# Mutations in a nanobody designed against acyl carrier protein

The target was acyl carrier protein.

Target sequence: MSTVEERVKKIVCEQLGVKEGDVQLTSKFVEDLGADSLDTVELVMALEEEFETEIPDEEAEKITTVQDAIDYILANQ

Starting nanobody, numbered sequentially along the chain: QLQLVESGGGLVQAGGSMRLSCAASRNIDRYVMGWHRQAPGKQRELVAKILKRYTDYADSVKGRFTISRDNTKNTVYLQMNSLKVEDTAVYYCAARRVGYSDEYWGQGTQVTVSS

Co-folded model of the target and the binder:
């Protein structure tokens, strides 16, 4: 079974069309990985589905890096 | 299976307005909903899309068209203002569930803008 980090990175790569080697924990979805605003919404919704959790819009706005996504998921398991 | 039914198309004079509706057979909260159009002899092109409260538009329609949705009615709308002859096309409603690649399409509704 994959770690939360591995599962998050996989989703990021799939949703944003980037390679695993281009994804760091500090990578910003918009500035570093090329996401637009709809991409980031879709990414958050994909994370909700993968981890069977809800990310309120207010919290989703704070998720701007790969690390932010991982931290939220771990804190809300 | 998600089913989509468009309505509201027809004939309108240039400068006029028209609203298209797309009724979905189930809840659309987890779907990227969109309107596409295909003019005679042209490729189908994206017009507008919506996911939750977030929208995006083709440059050719920005400021004239507005996509919106009513989740209580499982319906997406396209308000088209300041219509031009070049907006004449068959308009299709499309949906894709977040996280999946399968696309669902409506039958299309004809919009004809006369000068």
């Amino acid at each position: 079974m994959s770690t939360v980090e591995e599962r998050v990175k996989k989703i990021v790569c799939e949703q944003l069309g980037v390679k695993e080697g281009d994804v760091q924990l500090t990578s910003k979805f918009v500035e570093d990985l090329g996401a637009d605003s709809l991409d980031t919404v879709e990414l958050v919704m994909a994370l909700e589905e993968e981890f069977e959790t809800e990310i309120p819009d207010e919290e989703a706005e704070k998720i701007t890096t790969v690390q932010d996504a991982i931290d939220y998921i771990l804190a809300n398991q | 299976q998600l089913q989509l039914v468009e309505s509201g198309g027809g004939l309108v004079q240039a400068g006029g307005s028209m609203r298209l509706s797309c009724a979905a057979s189930r809840n659309i909260d987890r779907y990227v909903m969109g309107w596409h159009r295909q003019a005679p002899g042209k490729q189908r092109e994206l017009v507008a899309k919506i996911l939750k409260r977030y929208t995006d538009y083709a440059d050719s329609v920005k400021g004239r068209f507005t996509i919106s949705r009513d989740n209580t009615k499982n319906t997406v709308y396209l308000q088209m203002n300041s219509l031009k002859v070049e907006d004449t096309a068959v308009y299709y409603c499309a949906a894709r569930r977040v996280g999946y690649s399968d696309e669902y399409w409506g039958q299309g509704t004809q919009v004809t803008v006369s000068s």

All structures and binding effects here were computed, not measured, and would need confirmation by experiment.

## Asn in place of Arg30, Arg in place of Lys52, Asn in place of Arg96

Predicted affinity was reduced with asparagine in place of Arg30, arginine in place of Lys52 and asparagine in place of Arg96. In the starting binder, which served as the baseline, Arg30 in CDR1 formed a salt bridge with target Glu48, and Arg96 in CDR3 formed one with target Glu42. Lys52 in CDR2 lay against target Met45. The mutant could not be placed reliably. Removing two charge pairs was a plausible cause, although the individual effects were not separated.

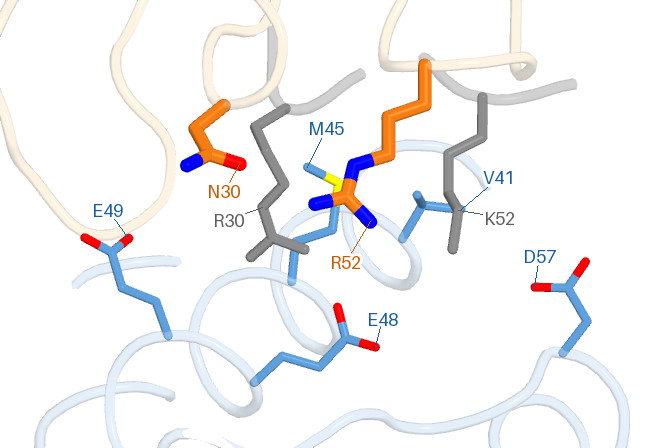
Asparagine in place of Arg30 and arginine in place of Lys52, with old side chains gray, new ones orange and target residues, including Met45, Glu48 and Asp57, blue. These views use one predicted model apiece and draw its polar contacts as dashes; some don't hold up in repeat predictions, and the text doesn't count them.

## Ile in place of Arg30

Isoleucine in place of Arg30 made for a worse predicted binder. Besides pairing with target Glu48, the arginine had rested on target Met45 and hydrogen-bonded to its backbone. No dependable complex emerged, possibly because an isoleucine side chain can supply neither polar interaction.

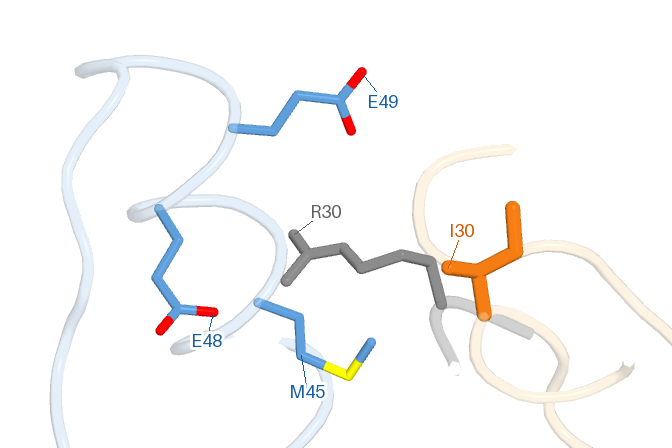
Isoleucine in place of Arg30, near target Met45, Glu48 and Glu49.

## Leu in place of Arg30, Arg in place of Lys52, His in place of Tyr54

The binder received leucine in place of Arg30, arginine in place of Lys52 and histidine in place of Tyr54, with essentially no change in predicted binding. Leu30 only grazed target Met45, but Arg52 lay against that methionine and took over the salt bridge to target Glu48. His54 met target Val41, as the tyrosine had. The relocated bridge may have offset the loss of Arg30. The baseline was retained.

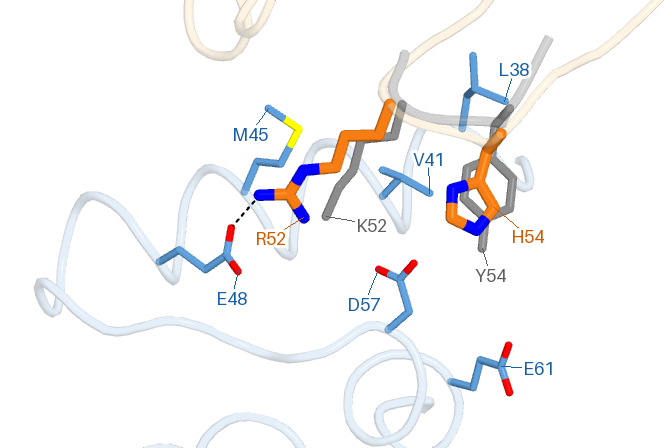
Arginine in place of Lys52 and histidine in place of Tyr54, near target Val41, Met45 and Glu48.

## Arg in place of Gly99

The mutant with arginine in place of Gly99 was modelled as an improved binder and became the baseline. The CDR3 glycine had only brushed target Gln15 and Glu42, whereas arginine packed against target Ala46 and formed a salt bridge with Glu50. Reaching further along this acidic helix apparently outweighed the loss of contact between binder Val98 and target Ala46.

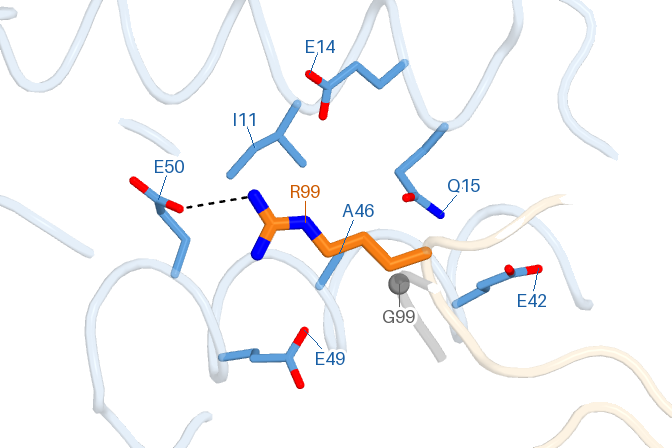
Arginine in place of Gly99, near target Ala46, Glu49 and Glu50.

## Leu in place of Asp56

Computed affinity improved with leucine in place of Asp56, and the mutation was carried forward. The CDR2 aspartate had sat close to Asp36 in a target loop, bringing two negative charges together. Leucine packed against that residue instead, probably replacing repulsion with a useful contact. Binder Arg99 also gained contact with target Glu49.

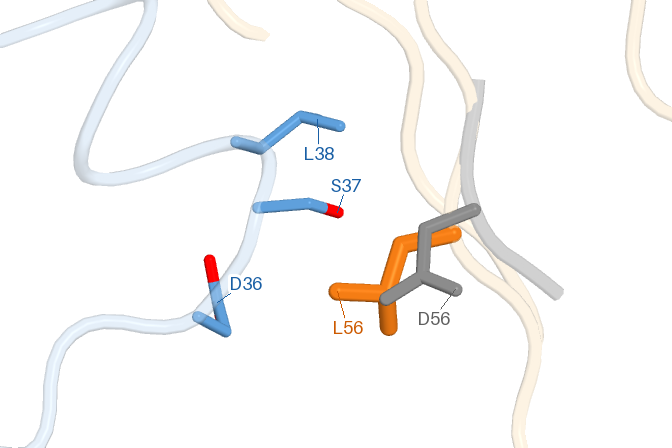
Leucine in place of Asp56, near target Asp36, Ser37 and Leu38.

## Leu in place of Arg97

Leucine in place of Arg97 made for a far worse binder in the predictions. The salt bridge to target Glu49 disappeared, and leucine found no stable partner. Binder Arg99 switched from packing against Glu49 to pairing with its charge, while binder Arg30 lost its packing against target Met45 and Glu49. The penalty may therefore have reflected disturbed neighbours as well as the missing charge.

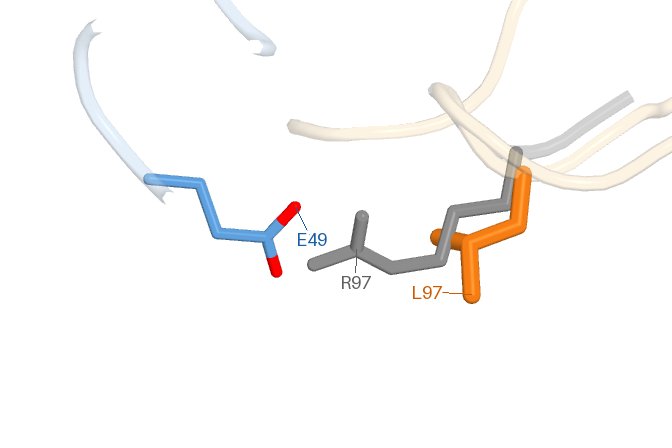
Leucine in place of Arg97, near target Glu49.

## Ala in place of Val98

Alanine was introduced in place of Val98, and the outcome was a steep decline in predicted binding. Valine had covered Glu42, Met45 and Ala46 on the target helix. Alanine reached only Glu42, albeit with a backbone hydrogen bond, and binder Arg30 and Arg99 both stopped packing against target Glu49. A single methyl group seemed too small to fill this site.

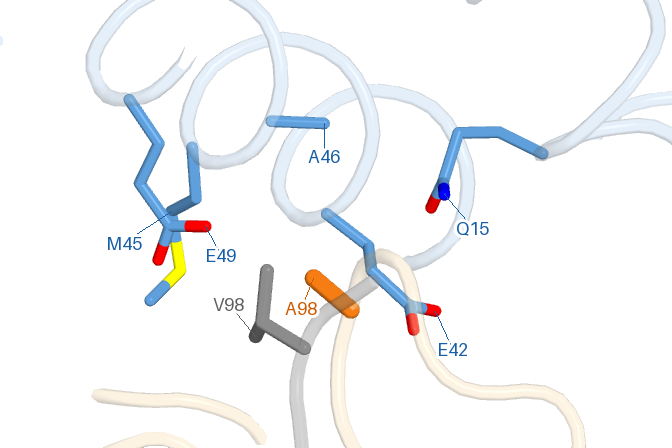
Alanine in place of Val98, near target Glu42, Met45 and Ala46.

## Glu in place of Leu56, Leu in place of Arg97, Gly in place of Arg99

With glutamate in place of Leu56, leucine in place of Arg97 and glycine in place of Arg99, the mutant was modelled as a severely compromised binder. Its position on the target was uncertain. The mutations returned a negative charge to the site facing target Asp36 and removed arginines that had paired with target Glu49 and Glu50. Each presumably worsened the match to this acidic surface.

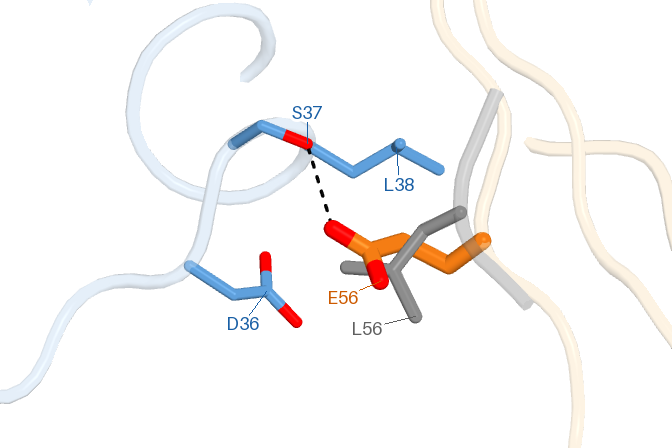
Glutamate in place of Leu56, near target Asp36, Ser37 and Leu38.

## Gly in place of Arg99

Predicted affinity was greatly reduced with glycine alone in place of Arg99. The reversion gave up packing against target Ala46 and Glu49 and the salt bridge to Glu50, leaving only glancing contact with Gln15 and Glu42. Binder Arg30 and Arg97 each lost an interaction with target Glu49 too, suggesting that the side chain at position 99 also steadied its neighbours.

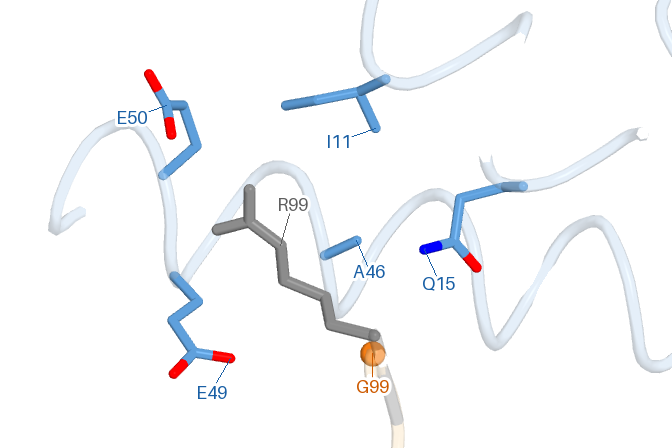
Glycine in place of Arg99, near target Ala46, Glu49 and Glu50.

## Arg in place of Lys52, Glu in place of Arg97, Gly in place of Arg99

Arginine in place of Lys52, glutamate in place of Arg97 and glycine in place of Arg99 made for a much worse predicted binder. Arg52 stayed against target Met45 but lacked the bridge to target Asp57 that lysine made in this baseline. Glu97 had no lasting contact, and Gly99 hardly reached the target, so their predecessors' bridges to target Glu49 and Glu50 were lost. The glycine, already costly alone, could have explained much of the decline.

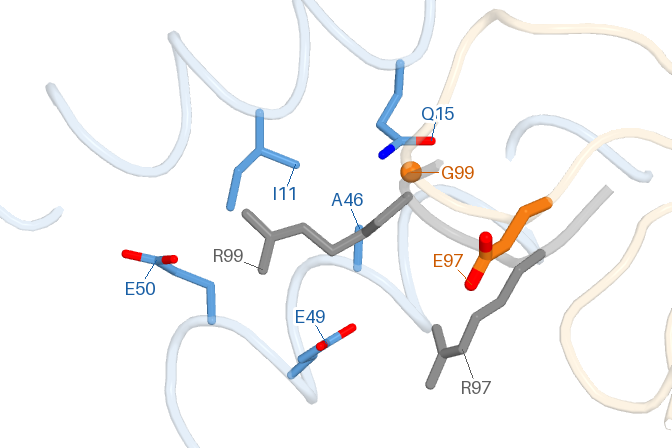
Glycine in place of Arg99 and glutamate in place of Arg97, near target Ala46, Glu49 and Glu50.

## Asn in place of Arg53, Met in place of Tyr54, Tyr in place of Arg99

The binder was given asparagine in place of Arg53, methionine in place of Tyr54 and tyrosine in place of Arg99. The outcome was a predicted improvement, and all three entered the baseline.

Tyr99 preserved the packing against target Ala46 and Glu49, extended it to Ile11 and Glu50, and replaced the Glu50 salt bridge with a hydrogen bond. Met54 kept contact with target Val41 and added Ser37. Asn53 made no persistent contact, giving up a bridge to target Asp57. Elsewhere, binder Arg30 gained a bridge to target Glu48 and binder Lys52 reached target Val41, while binder Lys49 and Arg97 lost their respective bridges to target Asp36 and Glu49. Broader packing may have outweighed the lost charge pairs, but no single mutation could be credited.

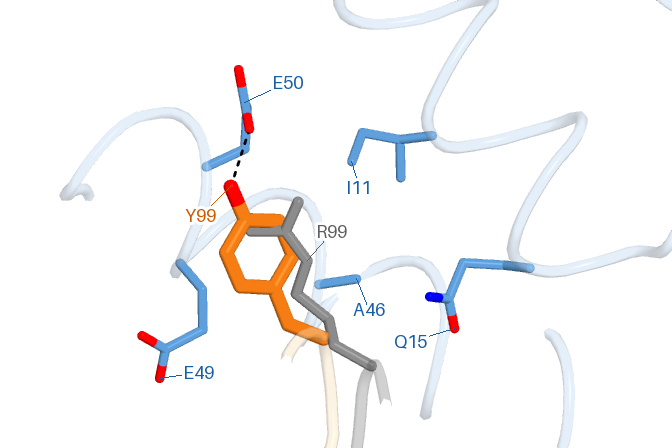
Tyrosine in place of Arg99, near target Ile11, Ala46, Glu49 and Glu50.

## Ser in place of Arg96

The mutant with serine in place of Arg96 behaved as a badly compromised binder in the predictions. Arginine had formed a salt bridge with target Glu42, whereas the short, neutral serine held no stable contact. Binder Arg30 also lost its packing against target Glu49. Because binder Leu51 and Val98 lay against Glu42, that partly covered carboxylate may have particularly needed a positive partner.

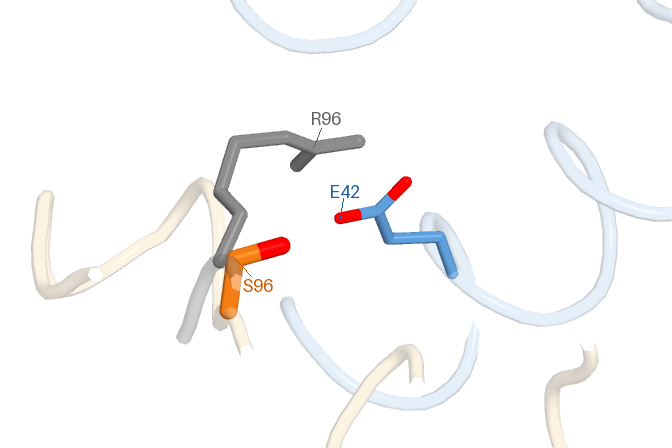
Serine in place of Arg96, near target Glu42.

## Val in place of Arg30, Asn in place of Leu51, Tyr in place of Val98

Expected affinity fell sharply with valine in place of Arg30, asparagine in place of Leu51 and tyrosine in place of Val98. No trustworthy bound arrangement was found. In the baseline, Arg30 bridged target Glu48 and Glu49, while Leu51 spanned target Leu38, Val41, Glu42 and Met45. Lost charge, a polar group on that largely hydrophobic patch and crowding at binder position 98 could each have contributed.

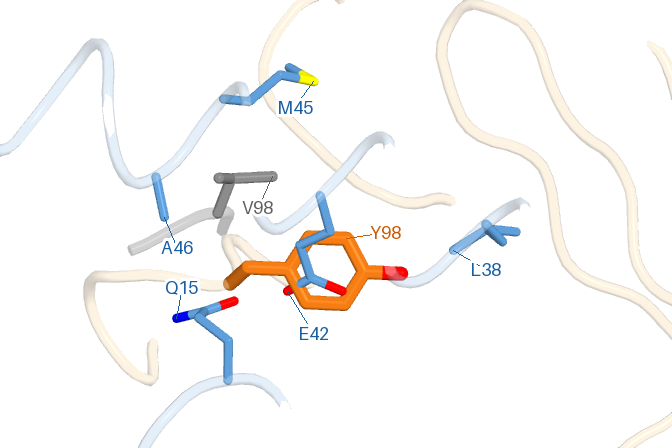
Tyrosine in place of Val98, overlaid on the baseline pose near target Glu42, Met45 and Ala46.

## Met in place of Leu51

Methionine in place of Leu51 made for a far poorer predicted binder. Leucine had fitted against target Leu38, Val41, Glu42 and Met45, but the mutant could not be positioned with confidence, so no new contacts explained the result. Since methionine is also hydrophobic, the site may have depended on leucine's branched shape.

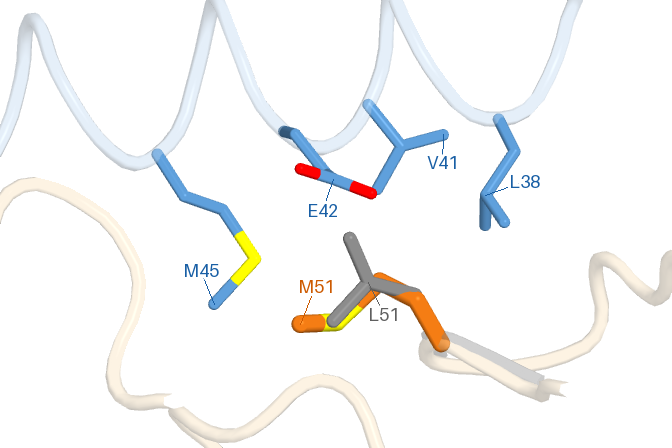
Methionine in place of Leu51, near target Leu38, Val41, Glu42 and Met45.

## Met in place of Arg96

Methionine was put in place of Arg96, and computed binding declined markedly. The mutant had no well-defined binding mode. Methionine offers much of arginine's length but cannot form its salt bridge with target Glu42. Together with the serine result, this pointed to the charged group as the important feature.

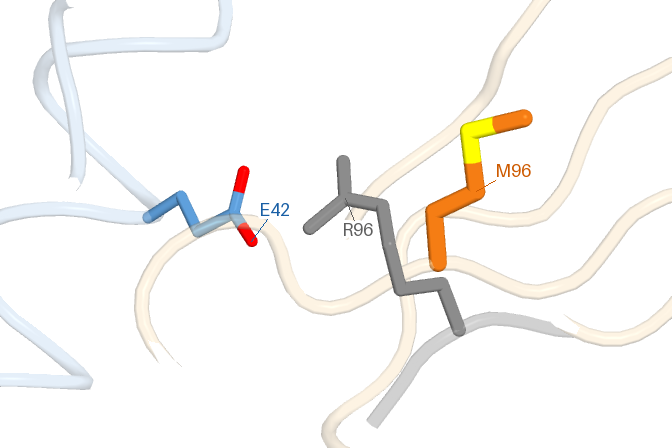
Methionine in place of Arg96, near target Glu42.

## Tyr in place of Val32, Gly in place of Met54, Phe in place of Tyr99

The mutant carrying tyrosine in place of Val32, glycine in place of Met54 and phenylalanine in place of Tyr99 was modelled as a greatly weakened binder. Its placement was unresolved. Val32 had only skimmed target Leu38 and Glu42, yet a large ring might not have fitted there. Glycine removed the side chain that met target Ser37 and Val41, and phenylalanine lacked the hydroxyl for hydrogen bonding to target Glu50. These possible causes could not be told apart.

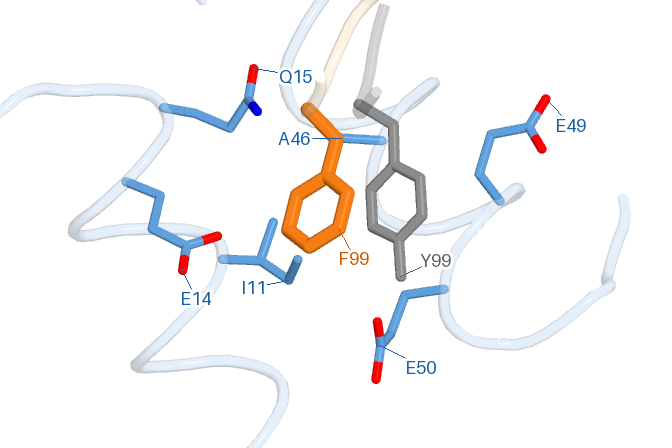
Phenylalanine in place of Tyr99, overlaid on the baseline pose near target Ile11, Ala46 and Glu50.

## Asn in place of Arg30, Arg in place of Lys52, Tyr in place of Met54

Predicted affinity was much lower with asparagine in place of Arg30, arginine in place of Lys52 and tyrosine in place of Met54. Asn30 scarcely reached target Met45 and lacked the bridges to Glu48 and Glu49. Arg52 retained target Met45 but lost Val41 and Asp57, and this time did not pick up Glu48. Tyr54 kept target Val41 but not Ser37, and binder Tyr99 lost target Ile11. Closer packing by binder Val32 and a restored bridge from binder Lys49 to target Asp36 evidently did not compensate.

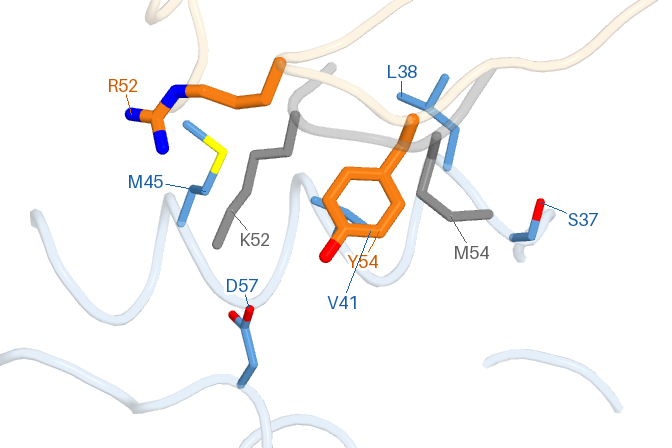
Tyrosine in place of Met54 and arginine in place of Lys52, near target Ser37, Val41, Met45 and Asp57.

## Lys in place of Arg30, Tyr in place of Leu51, Leu in place of Val98

Lysine in place of Arg30, tyrosine in place of Leu51 and leucine in place of Val98 made for a far worse modelled binder. No reliable complex was obtained. All three original residues had converged on target Met45. Larger side chains at binder positions 51 and 98 may have crowded the helix, and lysine, although positive, may not have reproduced arginine's spread of polar interactions.

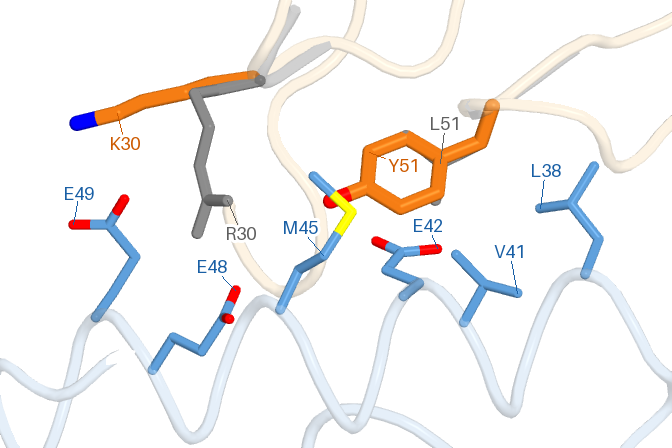
Lysine in place of Arg30 and tyrosine in place of Leu51, overlaid on the baseline pose near target Val41, Met45 and Glu48.

## Arg in place of Leu51

The mutant with arginine in place of Leu51 behaved as a severely impaired binder in the predictions and had no convincing orientation on the target. Despite the nearby target Glu42, a long, charged side chain probably fitted poorly among target Leu38, Val41 and Met45. As with methionine, the result suggested a need for leucine's particular shape.

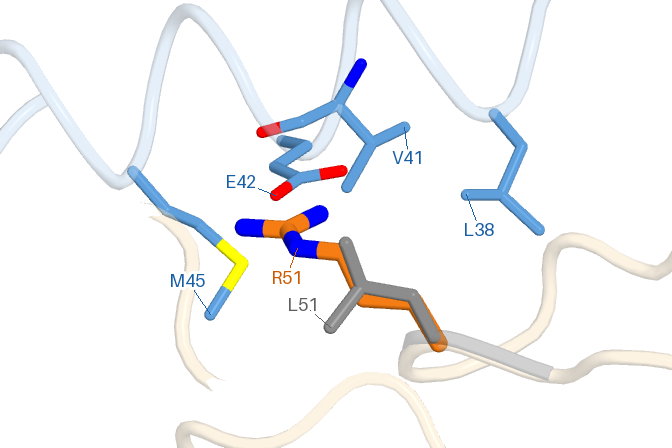
Arginine in place of Leu51, overlaid on the baseline pose near target Leu38, Val41, Glu42 and Met45.

## Final design and the preferences of the target

The best design carried asparagine in place of Arg53, methionine in place of Tyr54, leucine in place of Asp56 and tyrosine in place of Gly99. It was predicted to bind far better than the starting nanobody, and its interface was modelled with confidence.

Final sequence: QLQLVESGGGLVQAGGSMRLSCAASRNIDRYVMGWHRQAPGKQRELVAKILKNMTLYADSVKGRFTISRDNTKNTVYLQMNSLKVEDTAVYYCAARRVYYSDEYWGQGTQVTVSS

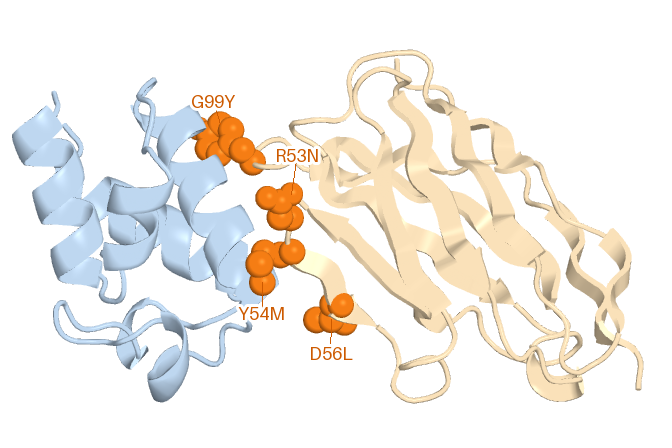
The final complex, with the target pale blue, the binder pale orange and side chains that differ from the start as orange spheres.

The predictions favored a closely fitted hydrophobic centre flanked by positive charges. Binder Leu51 and Val98 covered the target helix around Met45. Arginine was preferred at binder position 30, facing target Glu48, Glu49 and the Met45 backbone, and at position 96, facing target Glu42. Binder Lys52 paired with target Asp57, and binder Lys49 and Met54 added packing against target Leu38 and Val41, respectively. Position 56 benefited from a neutral leucine beside target Asp36, and position 99 from a large side chain with a polar tip reaching target Glu50, either arginine or, in the best combination, tyrosine.

The predictions argued against an acid at binder position 56, glycine at 99, a smaller residue at 98, a neutral one at 96 and every tested replacement of Leu51. Replacing Arg97 was also disfavored, although its salt bridge was absent from the final model. Loss of Arg30 was tolerated only in a mutant where Arg52 took over target Glu48. Added positive charge was favored at position 99 but not at 51, so even on this acidic target its predicted value depended on where it sat.